# Substitutions in a minibinder against an HPr kinase/phosphorylase domain protein

The target is the HPr kinase/phosphorylase C-terminal domain-containing protein from Bradymonas sediminis.

Target sequence: MERVFLPLYALFSMPDAVALHGSAVVLNGEAFLFIGRSGAGKSTTAYEFVRRGATLLADDLIVADVARGIALGGAPTLRLWKGEGALPEAQEDRSLWRHDASKRWFRIPAERGAASAVPIAAIVMLDPDTLGGQRDVLPGLETSPQRKALTDLLGQTFDLSHGTPEWMVARFRNTARLIREYPFYHFRYVKSADGKPTHMDALYQAIVGLASK

Starting binder sequence: SDDDDEFRNVIRLLRRILRYFARKHGHRHHEARRVLARFDGDDVDDYTDDDLEDLIDFILDLIDEDERRRRRRR

All structures and binding effects described here are computed predictions, not measurements.

## I56V

Problem: Is the I56V variant predicted to bind better than the starting design?

Solution: No, they are on par. In the binder's third helix, I56 only grazes the target's L150, T151 and F172. Valine, one carbon smaller, rests against L150 and F172, so either side chain seems to suit this hydrophobic patch. The starting sequence remains the working design.

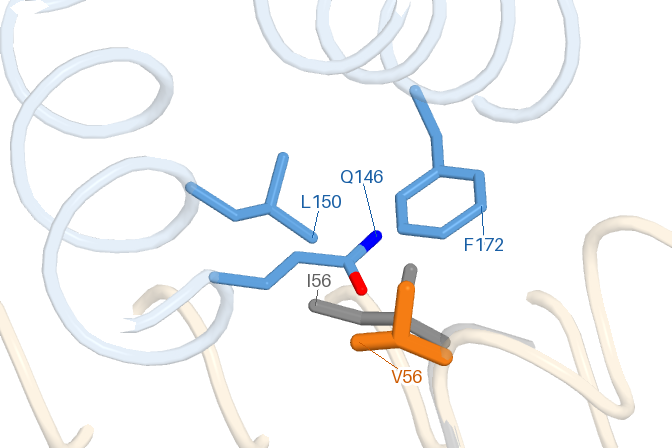
I56V near the target's Q146, L150 and F172, with the old binder laid onto the new pose, the old side chain gray, the new one orange and target residues blue. Dashes in these pictures mark polar contacts in a single prediction; the text follows the consensus of the predictions, so the two can differ.

## L14W

Problem: How would L14W change the binder's engagement with the target?

Solution: It is predicted to weaken engagement greatly. L14, in the first helix, lies against the target's F172. The tryptophan variant yields no reliable pose, so its contacts cannot be described. The bulky indole may simply not fit where leucine does. L14 stays.

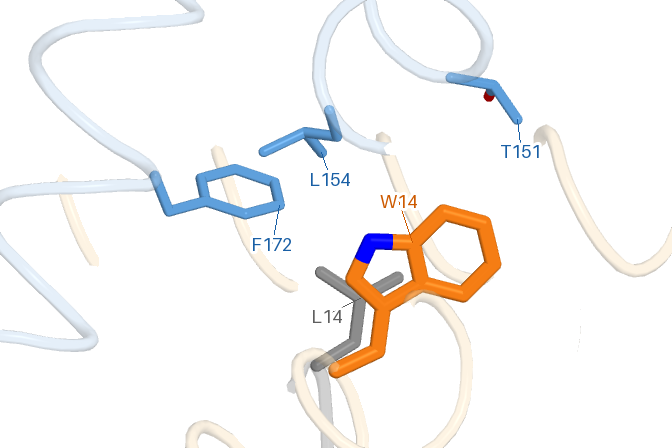
L14W with the target's T151, L154 and F172.

## I59L

Problem: Does I59L disrupt the binder's association with the target?

Solution: No, it is predicted to promote association. Both side chains meet the target's F172 from the third helix, and the variant also brings the binder's E67 against the target's R173. Leucine branches farther from the backbone than isoleucine, which may suit both the helix and the approach to the aromatic ring. I59L joins the working design.

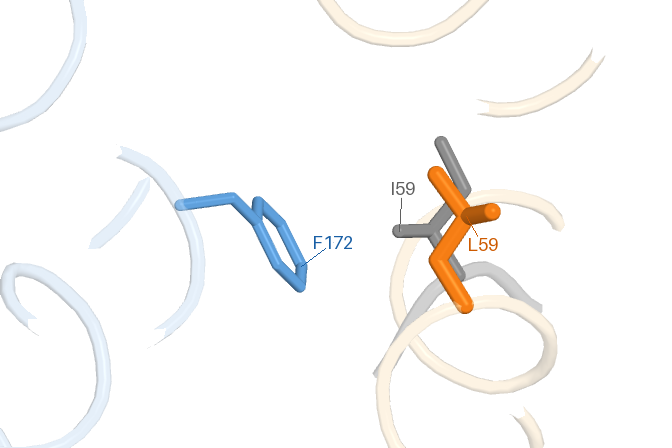
I59L beside the target's F172.

## E53Y

Problem: How does the E53Y variant compare with the working design in predicted affinity?

Solution: It outperforms the working design. E53, in the third helix, lies along the target's R147 and forms a salt bridge with it. Tyrosine gives up that charge pair but contacts both R147 and K148. An aromatic ring can pack against the long stems of arginine and lysine, which plausibly outweighs the loss. E53Y is carried forward.

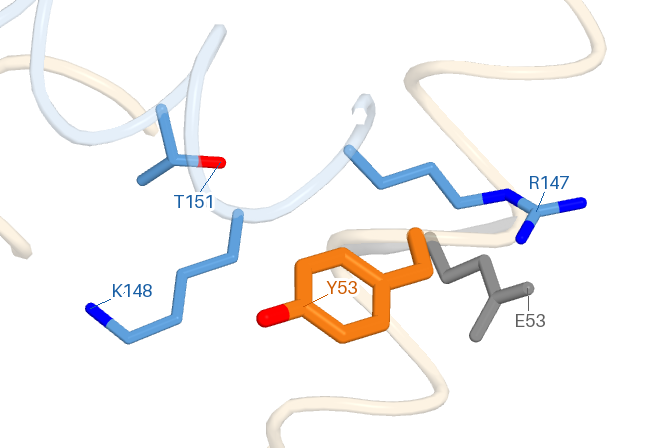
E53Y with the target's R147, K148 and T151.

## L59V

Problem: True or false: L59V strengthens binding to the target.

Solution: False; predicted binding gets much weaker. Valine still touches the target's F172, so the contacts alone do not explain the drop. It is shorter than leucine and, like the original isoleucine, branches next to the backbone, so it may fill this space least well of the three. L59 is kept.

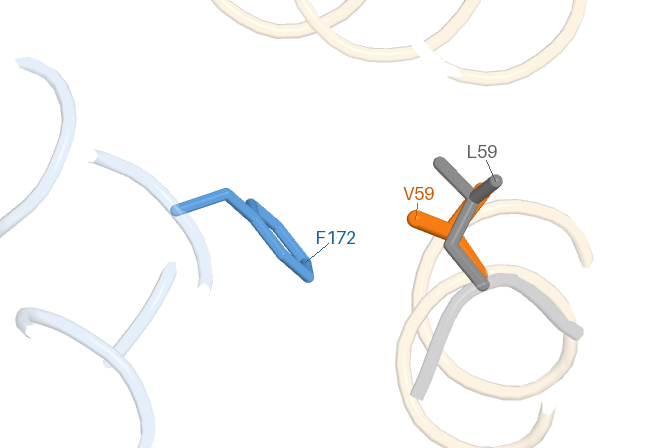
L59V beside the target's F172.

## Y20L

Problem: Is the Y20L variant a better binder than the working design?

Solution: No, it is predicted to be a poorer one. Y20, in the first helix, covers the target's P165 and V169. Leucine keeps P165 but trades V169 for M168. The broad ring probably covers this part of the target helix better, and leucine also lacks a hydroxyl for the hydrogen bond that Y20 makes to the target's E166 in the starting model. Y20 stays.

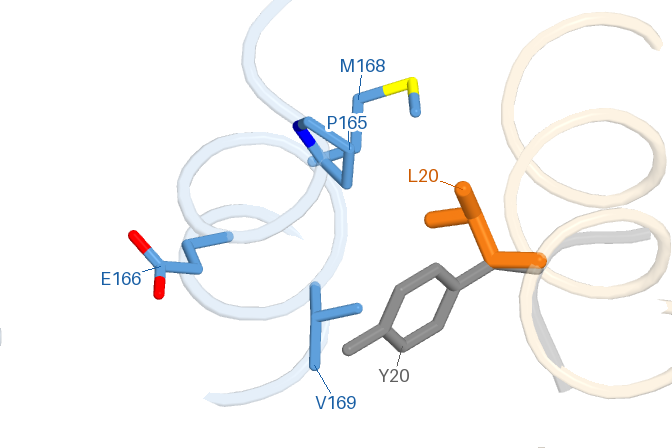
Y20L with the target's P165, E166, M168 and V169.

## E67D

Problem: What does E67D do to the binder's engagement with the target?

Solution: It leaves predicted engagement about the same. Late in the third helix, the shorter aspartate preserves glutamate's salt bridge with the target's R173, so either acid appears to serve. The binder's Y20 also picks up contact with the target's E166, to no evident benefit. The working design keeps E67.

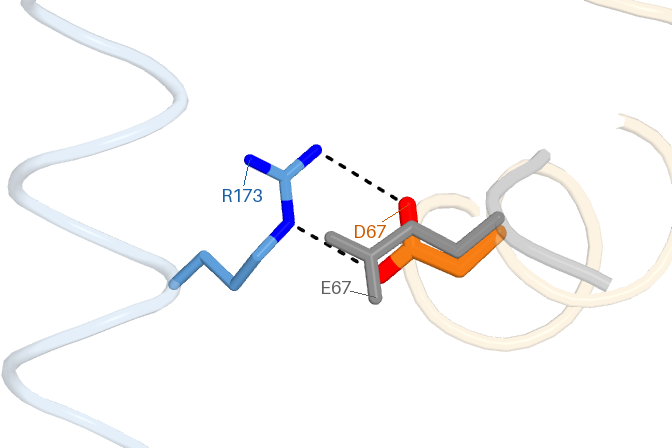
E67D beside the target's R173.

## L36A

Problem: Does L36A disrupt association with the target?

Solution: No, modelled association is essentially unaffected. Position 36 lies in the binder's second helix, where neither leucine nor alanine makes lasting contact with the target. That probably explains why so much side chain can go with so little effect. L36 is retained.

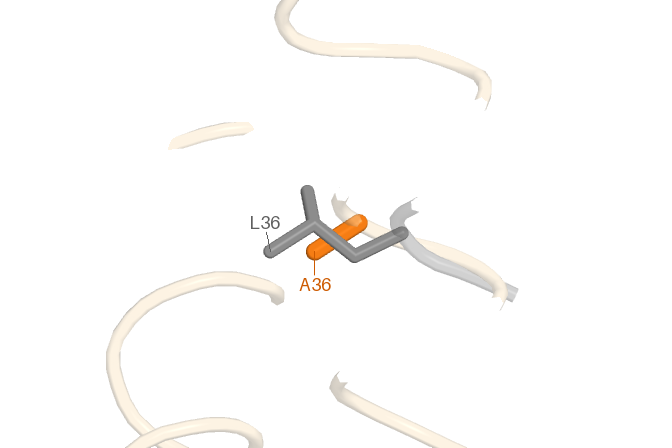
L36A, with no target residue close enough to be drawn.

## I63V

Problem: How does the affinity of the I63V variant compare with that of the working design?

Solution: It is predicted to be higher. From the third helix, isoleucine and valine both contact the target's V169, F172 and R173, so the contacts do not reveal why. One possibility is that the space is tight and the smaller side chain lets the helix settle more comfortably. I63V joins I59L and E53Y in the working design.

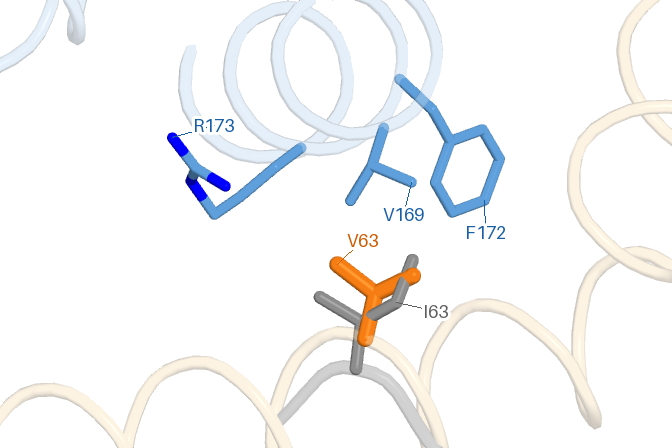
I63V with the target's V169, F172 and R173.

## E67D alongside V63

Problem: True or false: with V63 in place, E67D strengthens binding.

Solution: False; computed binding is essentially unchanged. E67 both lies against the target's R173 and forms a salt bridge with it. This time aspartate keeps the contact but loses the bridge, which suggests that a close charge pair is dispensable here. E67 stays.

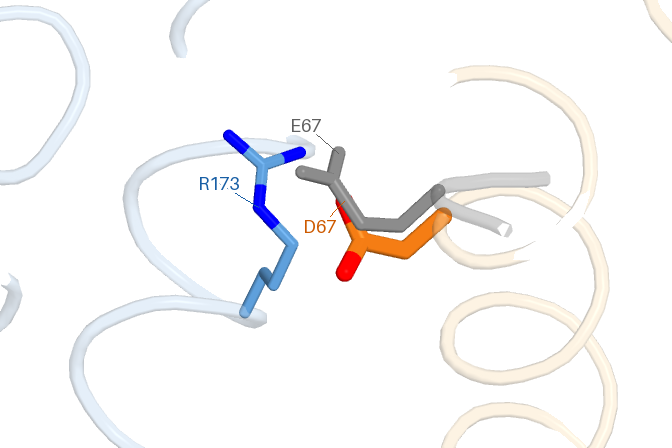
E67D and the target's R173.

## D3P

Problem: Does D3P make a better binder than the working design?

Solution: No, the two are predicted to be comparable. D3, at the start of the first helix, forms a salt bridge with R37 in a target loop. Proline cannot pair charges but still touches R37, and helices often accept it in their first turn. This bridge appears to contribute little. The substitution is not adopted.

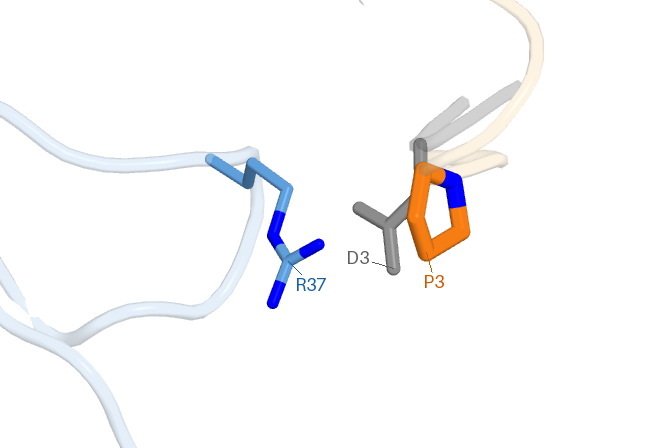
D3P beside the target's R37.

## E67K

Problem: How would E67K alter engagement with the target?

Solution: It weakens predicted engagement. Lysine still lies against the target's R173, but the salt bridge gives way to two positive charges close together. Since aspartate is tolerated even without the bridge, repulsion is a likelier cause than the lost pairing alone. The working design retains E67.

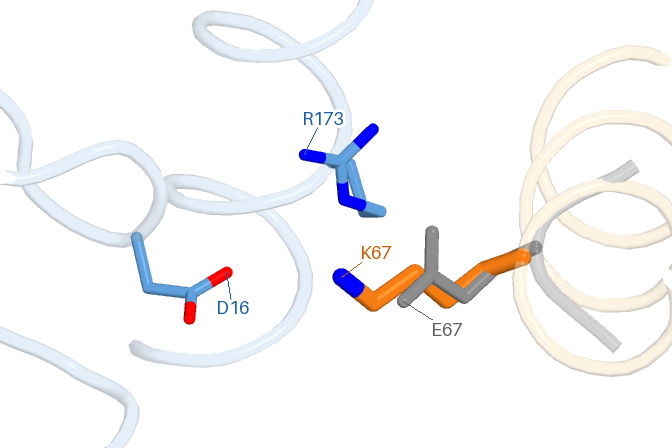
E67K with the target's D16 and R173.

## R16K

Problem: Does R16K disturb the binder's association with the target?

Solution: No, association is predicted to hold steady. The binder's R16, in the first helix, rests on the target's M168, and lysine does likewise. Both are long and positively charged, and arginine's guanidinium group seems to add nothing special against methionine. R16 stays.

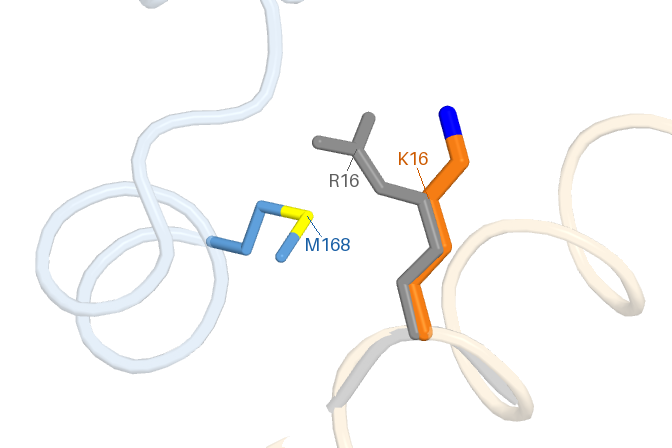
R16K beside the target's M168.

## R16S

Problem: How does the R16S variant compare with the working design in affinity?

Solution: The prediction matches the working design closely. Serine is small and uncharged, yet it still touches the target's M168. Apparently neither length nor positive charge is needed at this binder position. The working design is unchanged.

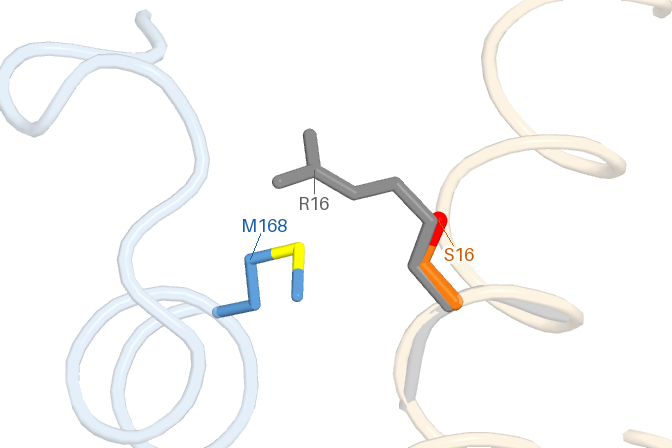
R16S beside the target's M168.

## R16F

Problem: True or false: R16F strengthens binding to the target.

Solution: False; predicted binding stays about level. Phenylalanine keeps the contact with the target's M168 and extends to G163 and P165. With arginine, lysine, serine and phenylalanine all faring alike, this looks like a permissive edge of the interface, where touching more surface earns little. R16 is kept.

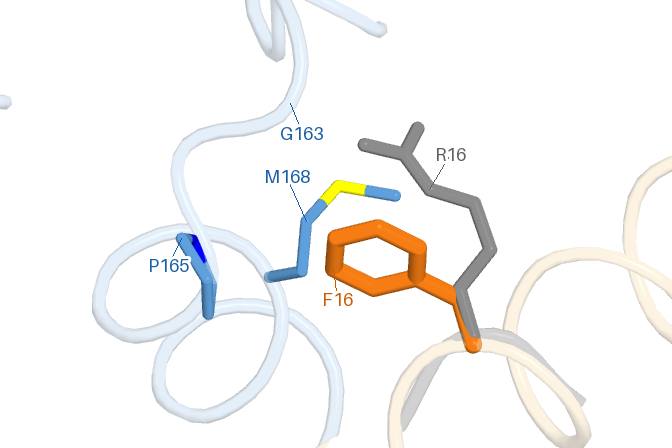
R16F with the target's G163, P165 and M168.

## D2N

Problem: Is the D2N variant a better binder than the working design?

Solution: No, they are on par in the prediction. Near the binder's N-terminus, D2 just brushes the target's S38, and the neutral asparagine just brushes R37. Such glancing contact probably leaves the charge little to do. D2 stays.

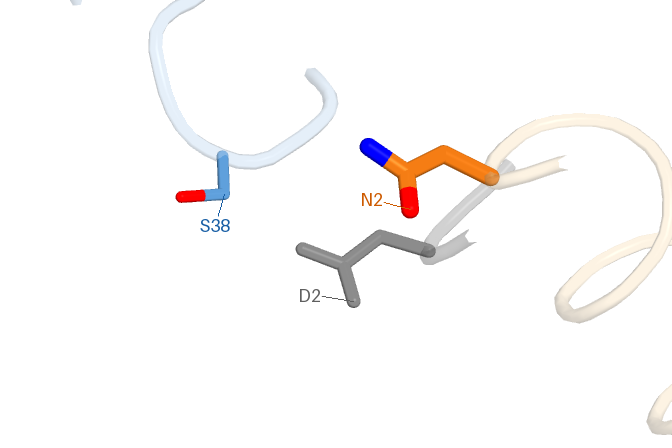
D2N near the target's S38.

## The resulting design

The best design overall carries E53Y, I59L and I63V, all in the third helix. It is predicted to bind far better than the starting design, and its interface is modelled with confidence.

Final binder sequence: SDDDDEFRNVIRLLRRILRYFARKHGHRHHEARRVLARFDGDDVDDYTDDDLYDLIDFLLDLVDEDERRRRRRR

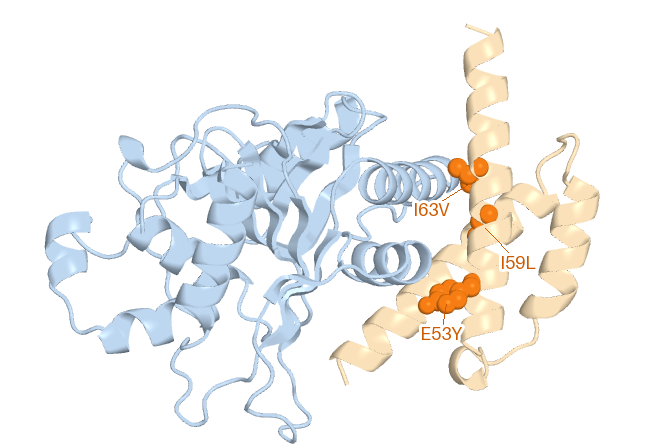
The whole final complex, with the target pale blue, the binder pale orange and the side chains that differ from the start shown as orange spheres.

## What this target wants from a binder

The predictions favor closely fitted hydrophobic side chains around the target's F172, supplied by the binder's L14, I17, L59, L60 and V63. Shape appears to matter: leucine does best of the residues tried at 59, and valine beats isoleucine at 63. The binder's V10, L13, F21 and L52 extend this surface over the target's L154, M168, V169 and T151, though their individual contributions are untested.

Around that center, the predictions favor tyrosine at binder position 20, over the target's P165 and V169, and at 53, against R147. Acidic binder residues face the target's arginines, with D3 and E6 at R37, D57 at R147, D64 at R180 and E67 at R173. Not every salt bridge seems necessary, as those from positions 3 and 67 can go without a clear predicted cost. Binder positions 2, 3, 16, 36 and 56 tolerate the substitutions tried.

The predictions argue against tryptophan at 14, valine at 59, leucine at 20, and a positive charge at 67 facing the target's R173.